Designing a nanobody against a bacterial FeS-binding protein

Our target is a bacterial FeS-binding protein, with this sequence: MSNVRIHLTFPDIESRKPVIYEMGKTYNVITNIRRADMTEKTGWMDLEISGSDVDIDKAIDYLKNKKIMVSPIEGDVIE

Here is the starting nanobody, numbered sequentially along its chain: QVQLQESGGGLVQAGGSLRLSCVASGRISSNYVDVWFRQAPGKERKFVAAIKKEKTLYAESVKGRFTISRDNAKNTVHLQMNSLKPEDTAVYYCHSYDLDSEEGYWGKGTQVTVSS

Modelled complex:
């Protein structure tokens, strides 16, 4: 069971359902939105993902397929 | 304290080009995501382009016309804007998010006006 933190950069995306919700429903991971600065369709978000390494990789690939830029966070993750 | 300053905006006719620059001062980290946003009058701020190391991402409306790049030696991010359209008229803001400190910074913006 791993825990990773990522910074997401959202271009102008079309979605009737929240992308993060659909990702958490589809893959065996737990997600936590730590911080965000979003308009309706664009902005950025810091996300925490927990699960097996394989499941986390699948979830991240899903985000990349949605044209979201995924950037690993190397800062301290306390608490 | 990180500060961002945009430059290169101005008035240009449709079909023209502009090159925006965003100079960062006070950086102590090399691990950040740089983003250009723009905001037209009366509209929400919209994503234009992002860069982290060698990876880039563009809004569909600017693909093929705009190019984002970074000069790490000068702590500067550029946005080359070609084939400009009146729809590109906006205040362009640079944004930088430091992935190590988890802090984001904004510039004051530079006006781009494209006349037909």
């Amino acid at each position: 069971m791993s825990n990773v933190r990522i910074h997401l950069t959202f271009p102008d995306i079309e979605s009737r359902k929240p992308v993060i919700y659909e990702m958490g429903k589809t893959y065996n991971v737990i997600t936590n939105i730590r911080r965000a600065d979003m308009t309706e369709k664009t902005g950025w978000m810091d996300l925490e993902i927990s699960g097996s390494d394989v499941d986390i990789d699948k979830a991240i690939d899903y985000l990349k397929n949605k044209k979201i830029m995924v950037s690993p966070i190397e800062g301290d993750v306390i608490e | 304290q990180v500060q961002l300053q945009e430059s290169g905006g101005g008035l240009v006719q449709a079909g023209g080009s502009l090159r925006l620059s965003c100079v960062a001062s006070g950086r102590i980290s090399s691990n950040y995501v740089d983003v250009w946003f723009r905001q037209a009058p009366g509209k929400e701020r919209k994503f234009v382009a992002a860069i982290k190391k060698e990876k880039t991402l563009y809004a569909e409306s600017v693909k093929g016309r705009f190019t984002i790049s970074r000069d790490n030696a000068k702590n500067t991010v550029h946005l080359q804007m070609n084939s400009l359209k009146p729809e590109d008229t906006a205040v362009y803001y640079c944004h930088s998010y430091d992935l190590d400190s988890e802090e984001g910074y904004w510039g004051k913006g530079t006006q781009v006006t494209v006349s037909s």

Every structure and binding outcome here comes from computation rather than experiment.

We begin in the nanobody's CDR3 with Leu99 to Lys. The leucine rests against the target's His7 and Ser71. In this variant, the predicted interaction is weakened, and no reliable bound arrangement emerges. A charge is probably unwelcome where a hydrophobic side chain sat. The starting design remains the incumbent, our best so far.

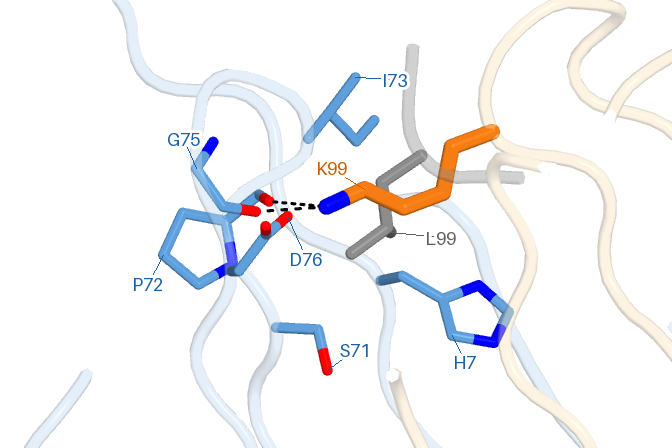
Leu99 to Lys near target His7, Ser71 and Ile73, with the old side chain gray, the new one orange and target residues blue. Here and below, any dashes link polar atoms that lie close in one sampled model; the text follows the consensus of the predictions, so the two can differ.

The next step pairs Leu57 to Ala in CDR2 with Gly104 to Asp in CDR3. The leucine touches the target's Pro11 and Met69; the glycine has no lasting contact. Against the incumbent, the pair is computed to be far better, and we keep both. Ala57 retains Pro11, while Asp104 forms a salt bridge with target Arg35 and lies against Trp44. That charge pairing is a plausible explanation, though the substitutions arrive together.

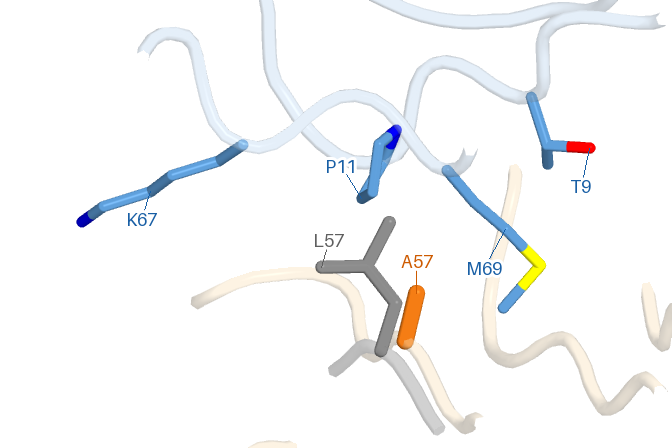
Leu57 to Ala beside target Pro11 and Met69.

Now take Lys52 to Asn in CDR2, where the lysine leans on the target's Ser71. If we introduce it, we see tighter predicted binding, so it joins the incumbent. Asn52 hydrogen-bonds to Ser71 and packs against target Met69, while the nanobody's Leu99 gains contacts with target Ile73 and Glu74. A short amide seems well matched to the serine's hydroxyl.

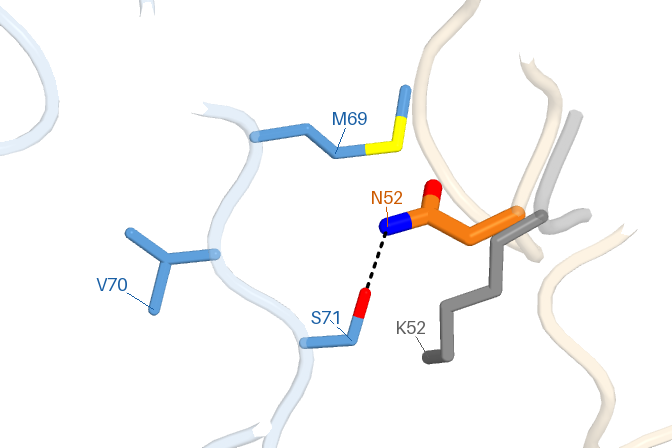
Lys52 to Asn with target Met69, Val70 and Ser71.

Next comes Leu99 to Asn. The leucine now packs against the target's His7, Ser71 and Ile73, and makes backbone hydrogen bonds with Glu74 and Gly75. As far as predicted binding goes, this is highly detrimental, and we discard it. Only the backbone bond to Glu74 survives. Asparagine is close to leucine in size, so the hydrophobic surface is probably what matters.

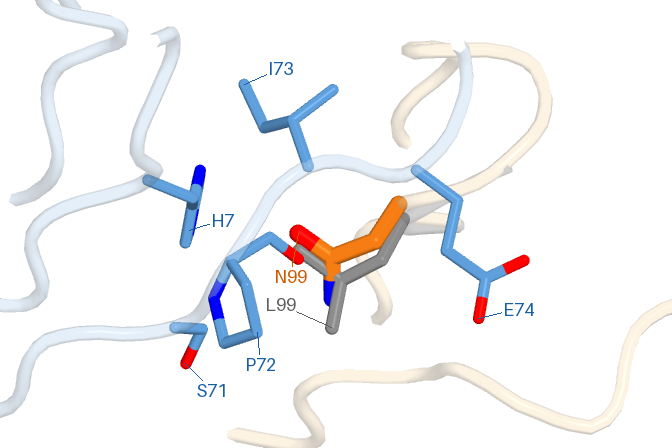
Leu99 to Asn among target His7, Ser71, Ile73 and Glu74.

We then combine Asn31 to His in CDR1 with Asp100 to Thr in CDR3. The asparagine grazes the target's Glu74, and the aspartate sits near that same negative charge. The computed consequence for complex formation is essentially no difference, so the incumbent stays. His31 hydrogen-bonds to Glu74, and Thr100 brushes target Gly75 and Val77. Adding a bond and removing a repulsion both sound useful; the contacts do not explain the flat result.

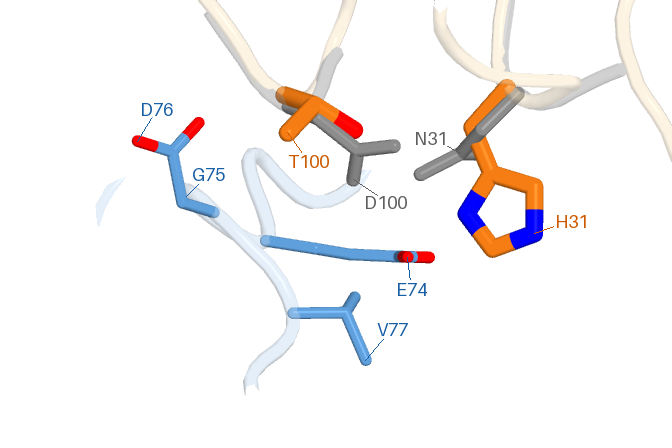
Asn31 to His and Asp100 to Thr near target Glu74, Gly75 and Val77.

Consider Asn52 to Ile, replacing the amide that bonds to the target's Ser71 and touches Met69. In this variant, the modelled interaction is weakened, and we keep asparagine. Isoleucine cannot make the hydrogen bond and only skims both residues, which suggests that this spot prefers a compact polar partner.

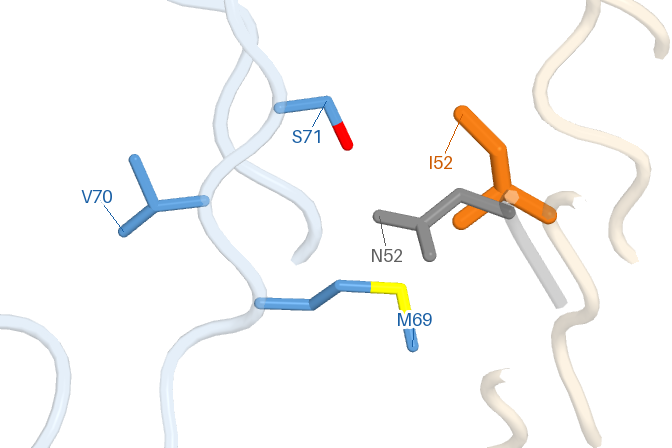
Asn52 to Ile beside target Met69 and Ser71.

This step brings Ala57 to Met and Asp104 to Ser. The alanine now has only a glancing contact with the target's Met69; the aspartate holds Arg35 and touches Trp44. Set against the incumbent, the pair is predicted to be about equivalent, and is not adopted. Met57 spreads across target Pro11, Lys67, Ile68 and Met69. Ser104 loses the salt bridge, although the nanobody's Tyr97 picks up a hydrogen bond to Arg35. Gains and losses may be cancelling.

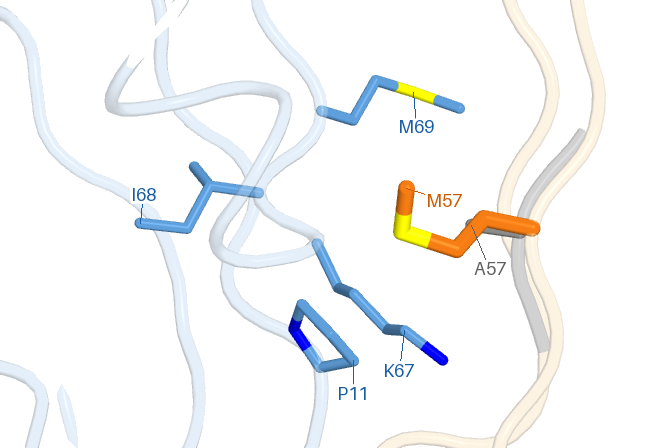
Ala57 to Met with target Pro11, Lys67, Ile68 and Met69.

Let us turn to Tyr97 to Leu in CDR3. The tyrosine packs against the target's His7, Trp44 and Asp46, and hydrogen-bonds to that aspartate. With leucine, we see much looser predicted binding, so tyrosine stays. Leu97 reaches only His7, and the nanobody's Asp104 also loses contact with Trp44. This site seems to need a broad ring, a polar tip, or both.

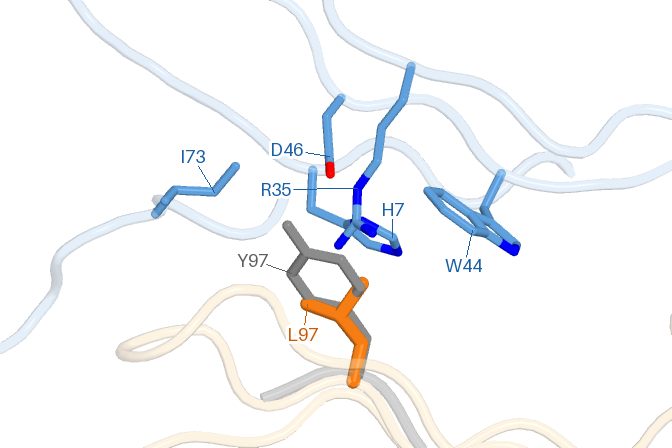
Tyr97 to Leu among target His7, Trp44 and Asp46.

Back in CDR2, we try Lys55 to Trp with Thr56 to Trp. The lysine lies near the target's similarly charged Lys64, and the threonine just brushes Met69. For predicted binding, the pair is detrimental, and we drop it. Trp55 reaches Met69, but Trp56 finds no regular partner, and the nanobody's Asn52 loses its Met69 contact. The bulky rings may disturb a loop that already fits.

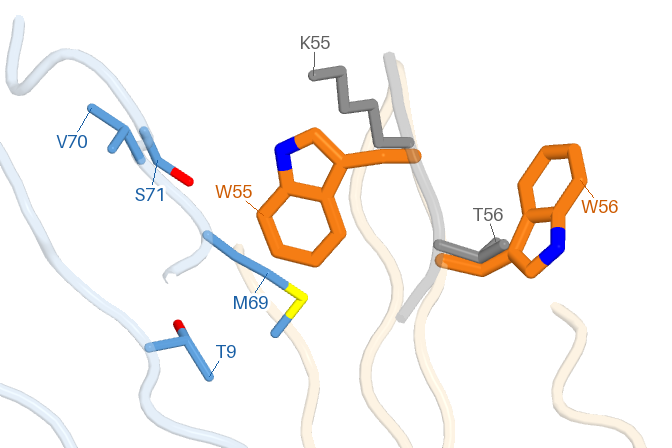
Lys55 to Trp and Thr56 to Trp near target Met69, Val70 and Ser71.

Now we have Ala50 to Tyr in CDR2 and His95 to Met in CDR3. The alanine sits against the target's Met69, the histidine against Trp44. The predicted consequence is a large loss, and neither is kept. The complex cannot be modelled with confidence. Tyrosine may be too big for the space, or the histidine ring may be missed; we cannot separate the two.

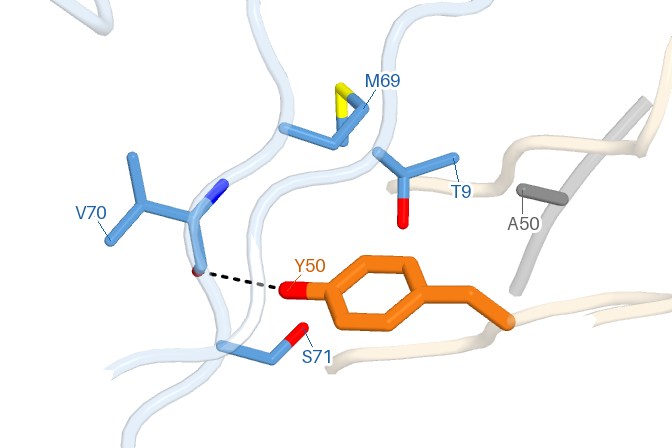
Ala50 to Tyr near target Thr9 and Met69.

The following step is Glu54 to Gly in CDR2 with Asp104 to Gly. The glutamate has no persistent target contact, whereas the aspartate engages the target's Arg35 and Trp44. In this variant, the computed interaction is weakened, so the incumbent stands. Neither glycine holds on to the target, though the nanobody's Tyr97 and Glu102 form new bonds with Arg35. This fits a useful role for Asp104, but extra loop flexibility could also contribute.

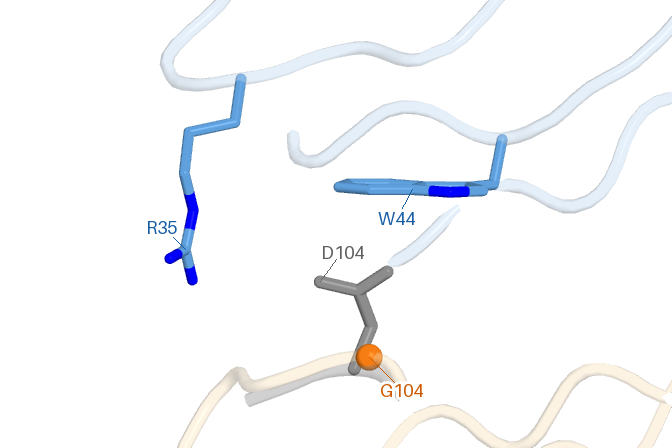
Asp104 to Gly beside target Arg35 and Trp44.

We return to the tyrosine spanning the target's His7, Trp44 and Asp46, with Tyr97 to Gln. Relative to the incumbent, it is predicted to be far worse, and is set aside. No dependable binding geometry is found. Glutamine can hydrogen-bond and leucine can pack, yet neither replaces tyrosine, so the aromatic ring probably matters.

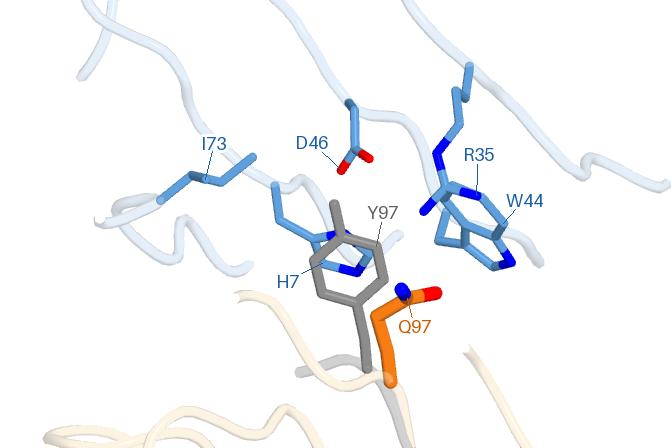
Tyr97 to Gln with target His7, Trp44 and Asp46.

Here are two CDR3 substitutions, Leu99 to Met and Glu102 to Leu. The leucine covers the target's His7, Ser71 and Ile73. The glutamate forms salt bridges with target Arg5 and Arg34, despite lying near Asp46. If we introduce both, we expect looser binding, and we leave them behind. Met99 keeps the packing but loses the backbone bonds to target Glu74 and Gly75. Leu102 keeps a backbone bond to Arg35 and contact with Ile73, but forfeits both salt bridges. Either loss could be responsible.

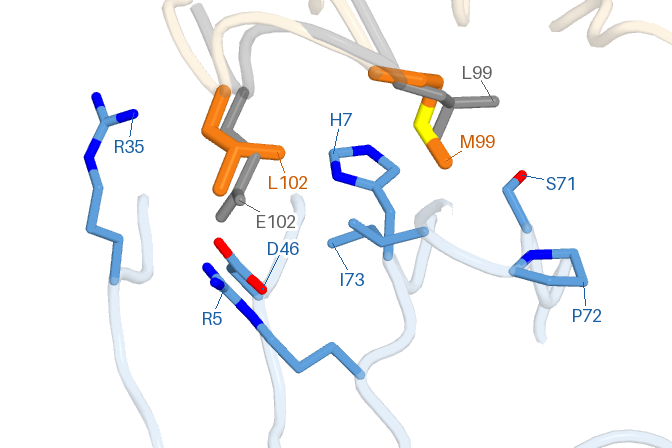
Leu99 to Met and Glu102 to Leu among target Arg5, His7, Arg35 and Ile73.

Next, on its own, is Ala57 to Val, where alanine grazes the target's Met69. As far as modelled binding goes, it is roughly neutral, and the incumbent is unchanged. Valine packs against both Pro11 and Met69, so a little more hydrophobic contact here apparently buys little.

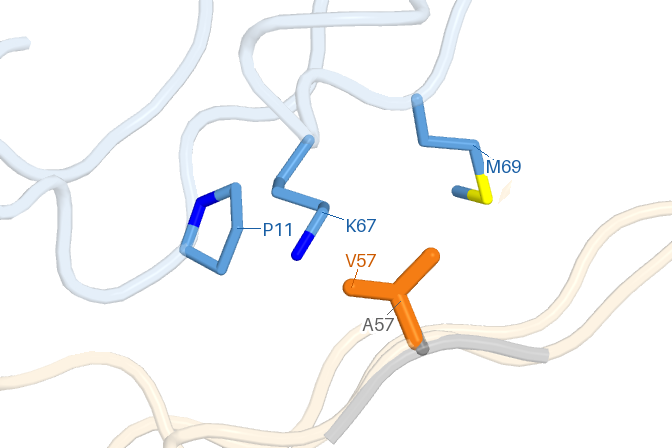
Ala57 to Val beside target Pro11 and Met69.

We now pair Ala57 to Leu with Asp100 to Gly. Again, the alanine scarcely meets the target's Met69, and the aspartate sits near the negative Glu74. The predicted consequence is a gain, and this becomes the incumbent. Leu57 covers Pro11 and Met69 once more, and Gly100 removes the repulsion. The nanobody's Asn31 settles against Glu74, and its Phe47 gains a backbone hydrogen bond to target Asp12. Valine at 57 and the pair containing Thr100 made little difference, so leucine's reach, glycine's flexibility or their combination may be what counts.

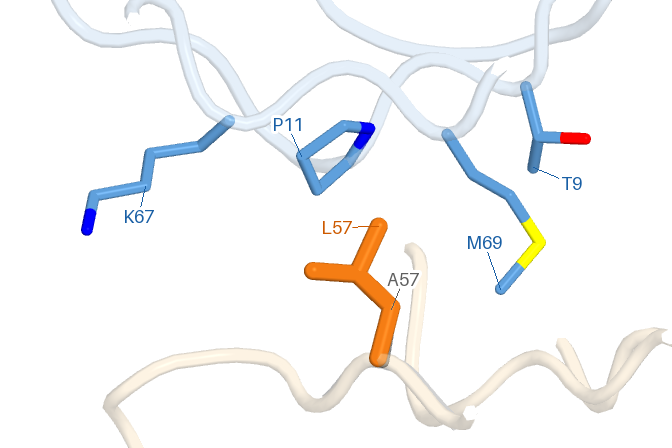
Ala57 to Leu with target Thr9, Pro11 and Met69.

Then comes Tyr97 to Leu together with Leu99 to Ala. Both original residues touch the target's His7, with the tyrosine extending to Trp44 and Asp46, and the leucine to Ser71 and Ile73. In this variant, the predicted interaction is greatly weakened, and the incumbent holds. No convincing complex forms in the model. Leu97 was already costly alone, and shortening its neighbour probably strips away more packing.

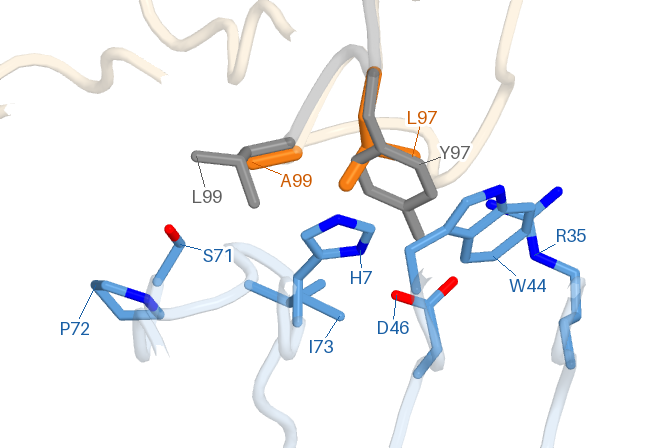
Tyr97 to Leu and Leu99 to Ala around target His7, Trp44, Asp46 and Ile73.

Take Asn52 to Arg with Leu99 to Ile. The asparagine bonds to the target's Ser71 and touches Met69; the leucine meets His7, Ser71, Ile73 and the Glu74 backbone. Compared with the incumbent, the pair is computed to be far worse, and we pass over it. Arg52 touches Ser71 without a hydrogen bond, Ile99 retains only Ile73, and the nanobody's Asn31 lets go of Glu74. Arginine's length and isoleucine's branching near the backbone may both fit poorly.

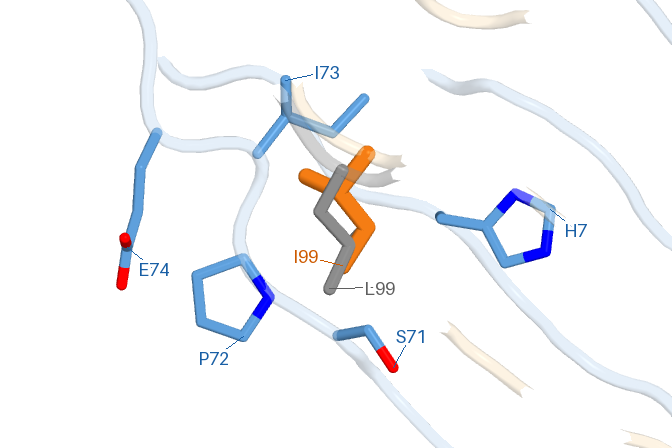
Leu99 to Ile near target His7, Ser71, Ile73 and Glu74.

In CDR2, we try Ala50 to Lys and Ile51 to Leu. The alanine packs against the target's Met69, which the isoleucine only brushes. With these, we see much looser predicted binding, and keep neither. The model yields no trustworthy placement. Both variants that enlarge Ala50 fare badly, hinting at limited room, although each carries another substitution.

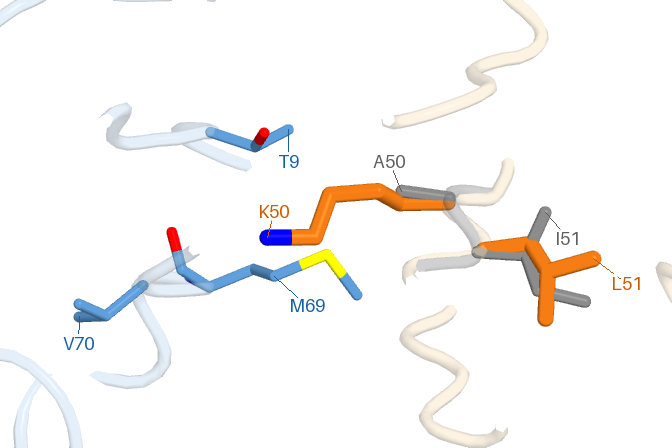
Ala50 to Lys and Ile51 to Leu, with the variant overlaid on the earlier design's pose, near target Thr9, Met69 and Val70.

That leaves the incumbent as our best design overall. It carries Lys52 to Asn, Asp100 to Gly and Gly104 to Asp, with Leu57 restored. Its interface is confidently modelled, and it is predicted to bind far better than the starting nanobody.

Here is its sequence: QVQLQESGGGLVQAGGSLRLSCVASGRISSNYVDVWFRQAPGKERKFVAAINKEKTLYAESVKGRFTISRDNAKNTVHLQMNSLKPEDTAVYYCHSYDLGSEEDYWGKGTQVTVSS

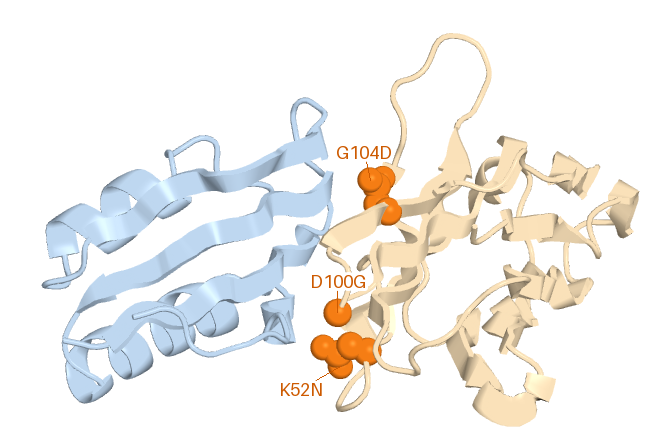
The final complex, with the target pale blue, the nanobody pale orange and side chains that differ from the start shown as orange spheres.

So what does this target want? Above all, the predictions favor two CDR3 residues: an aromatic tyrosine at 97, against the target's His7, Trp44 and Asp46, and a leucine at 99, against His7, Ser71 and Ile73. Around them, they lean toward acidic side chains, with Glu102 facing target Arg5 and Arg34, and Asp104 facing Arg35, although neither was changed alone.

In CDR2, the predictions favor a short hydrogen-bonding amide at 52 for the target's Ser71, and probably a small residue at 50 beside Met69. Position 57 tolerates several hydrophobic sizes over target Pro11 and Met69. The best design has leucine there, together with glycine at 100 near target Glu74. Its framework Arg45 pairs with target Asp37, and its Phe47 lies against Thr9 and Pro11, but neither was varied.

The predictions argue against losing the ring at 97, putting polar or charged groups at 99, placing a long basic or purely hydrophobic side chain at 52, and crowding CDR2 with bulky residues.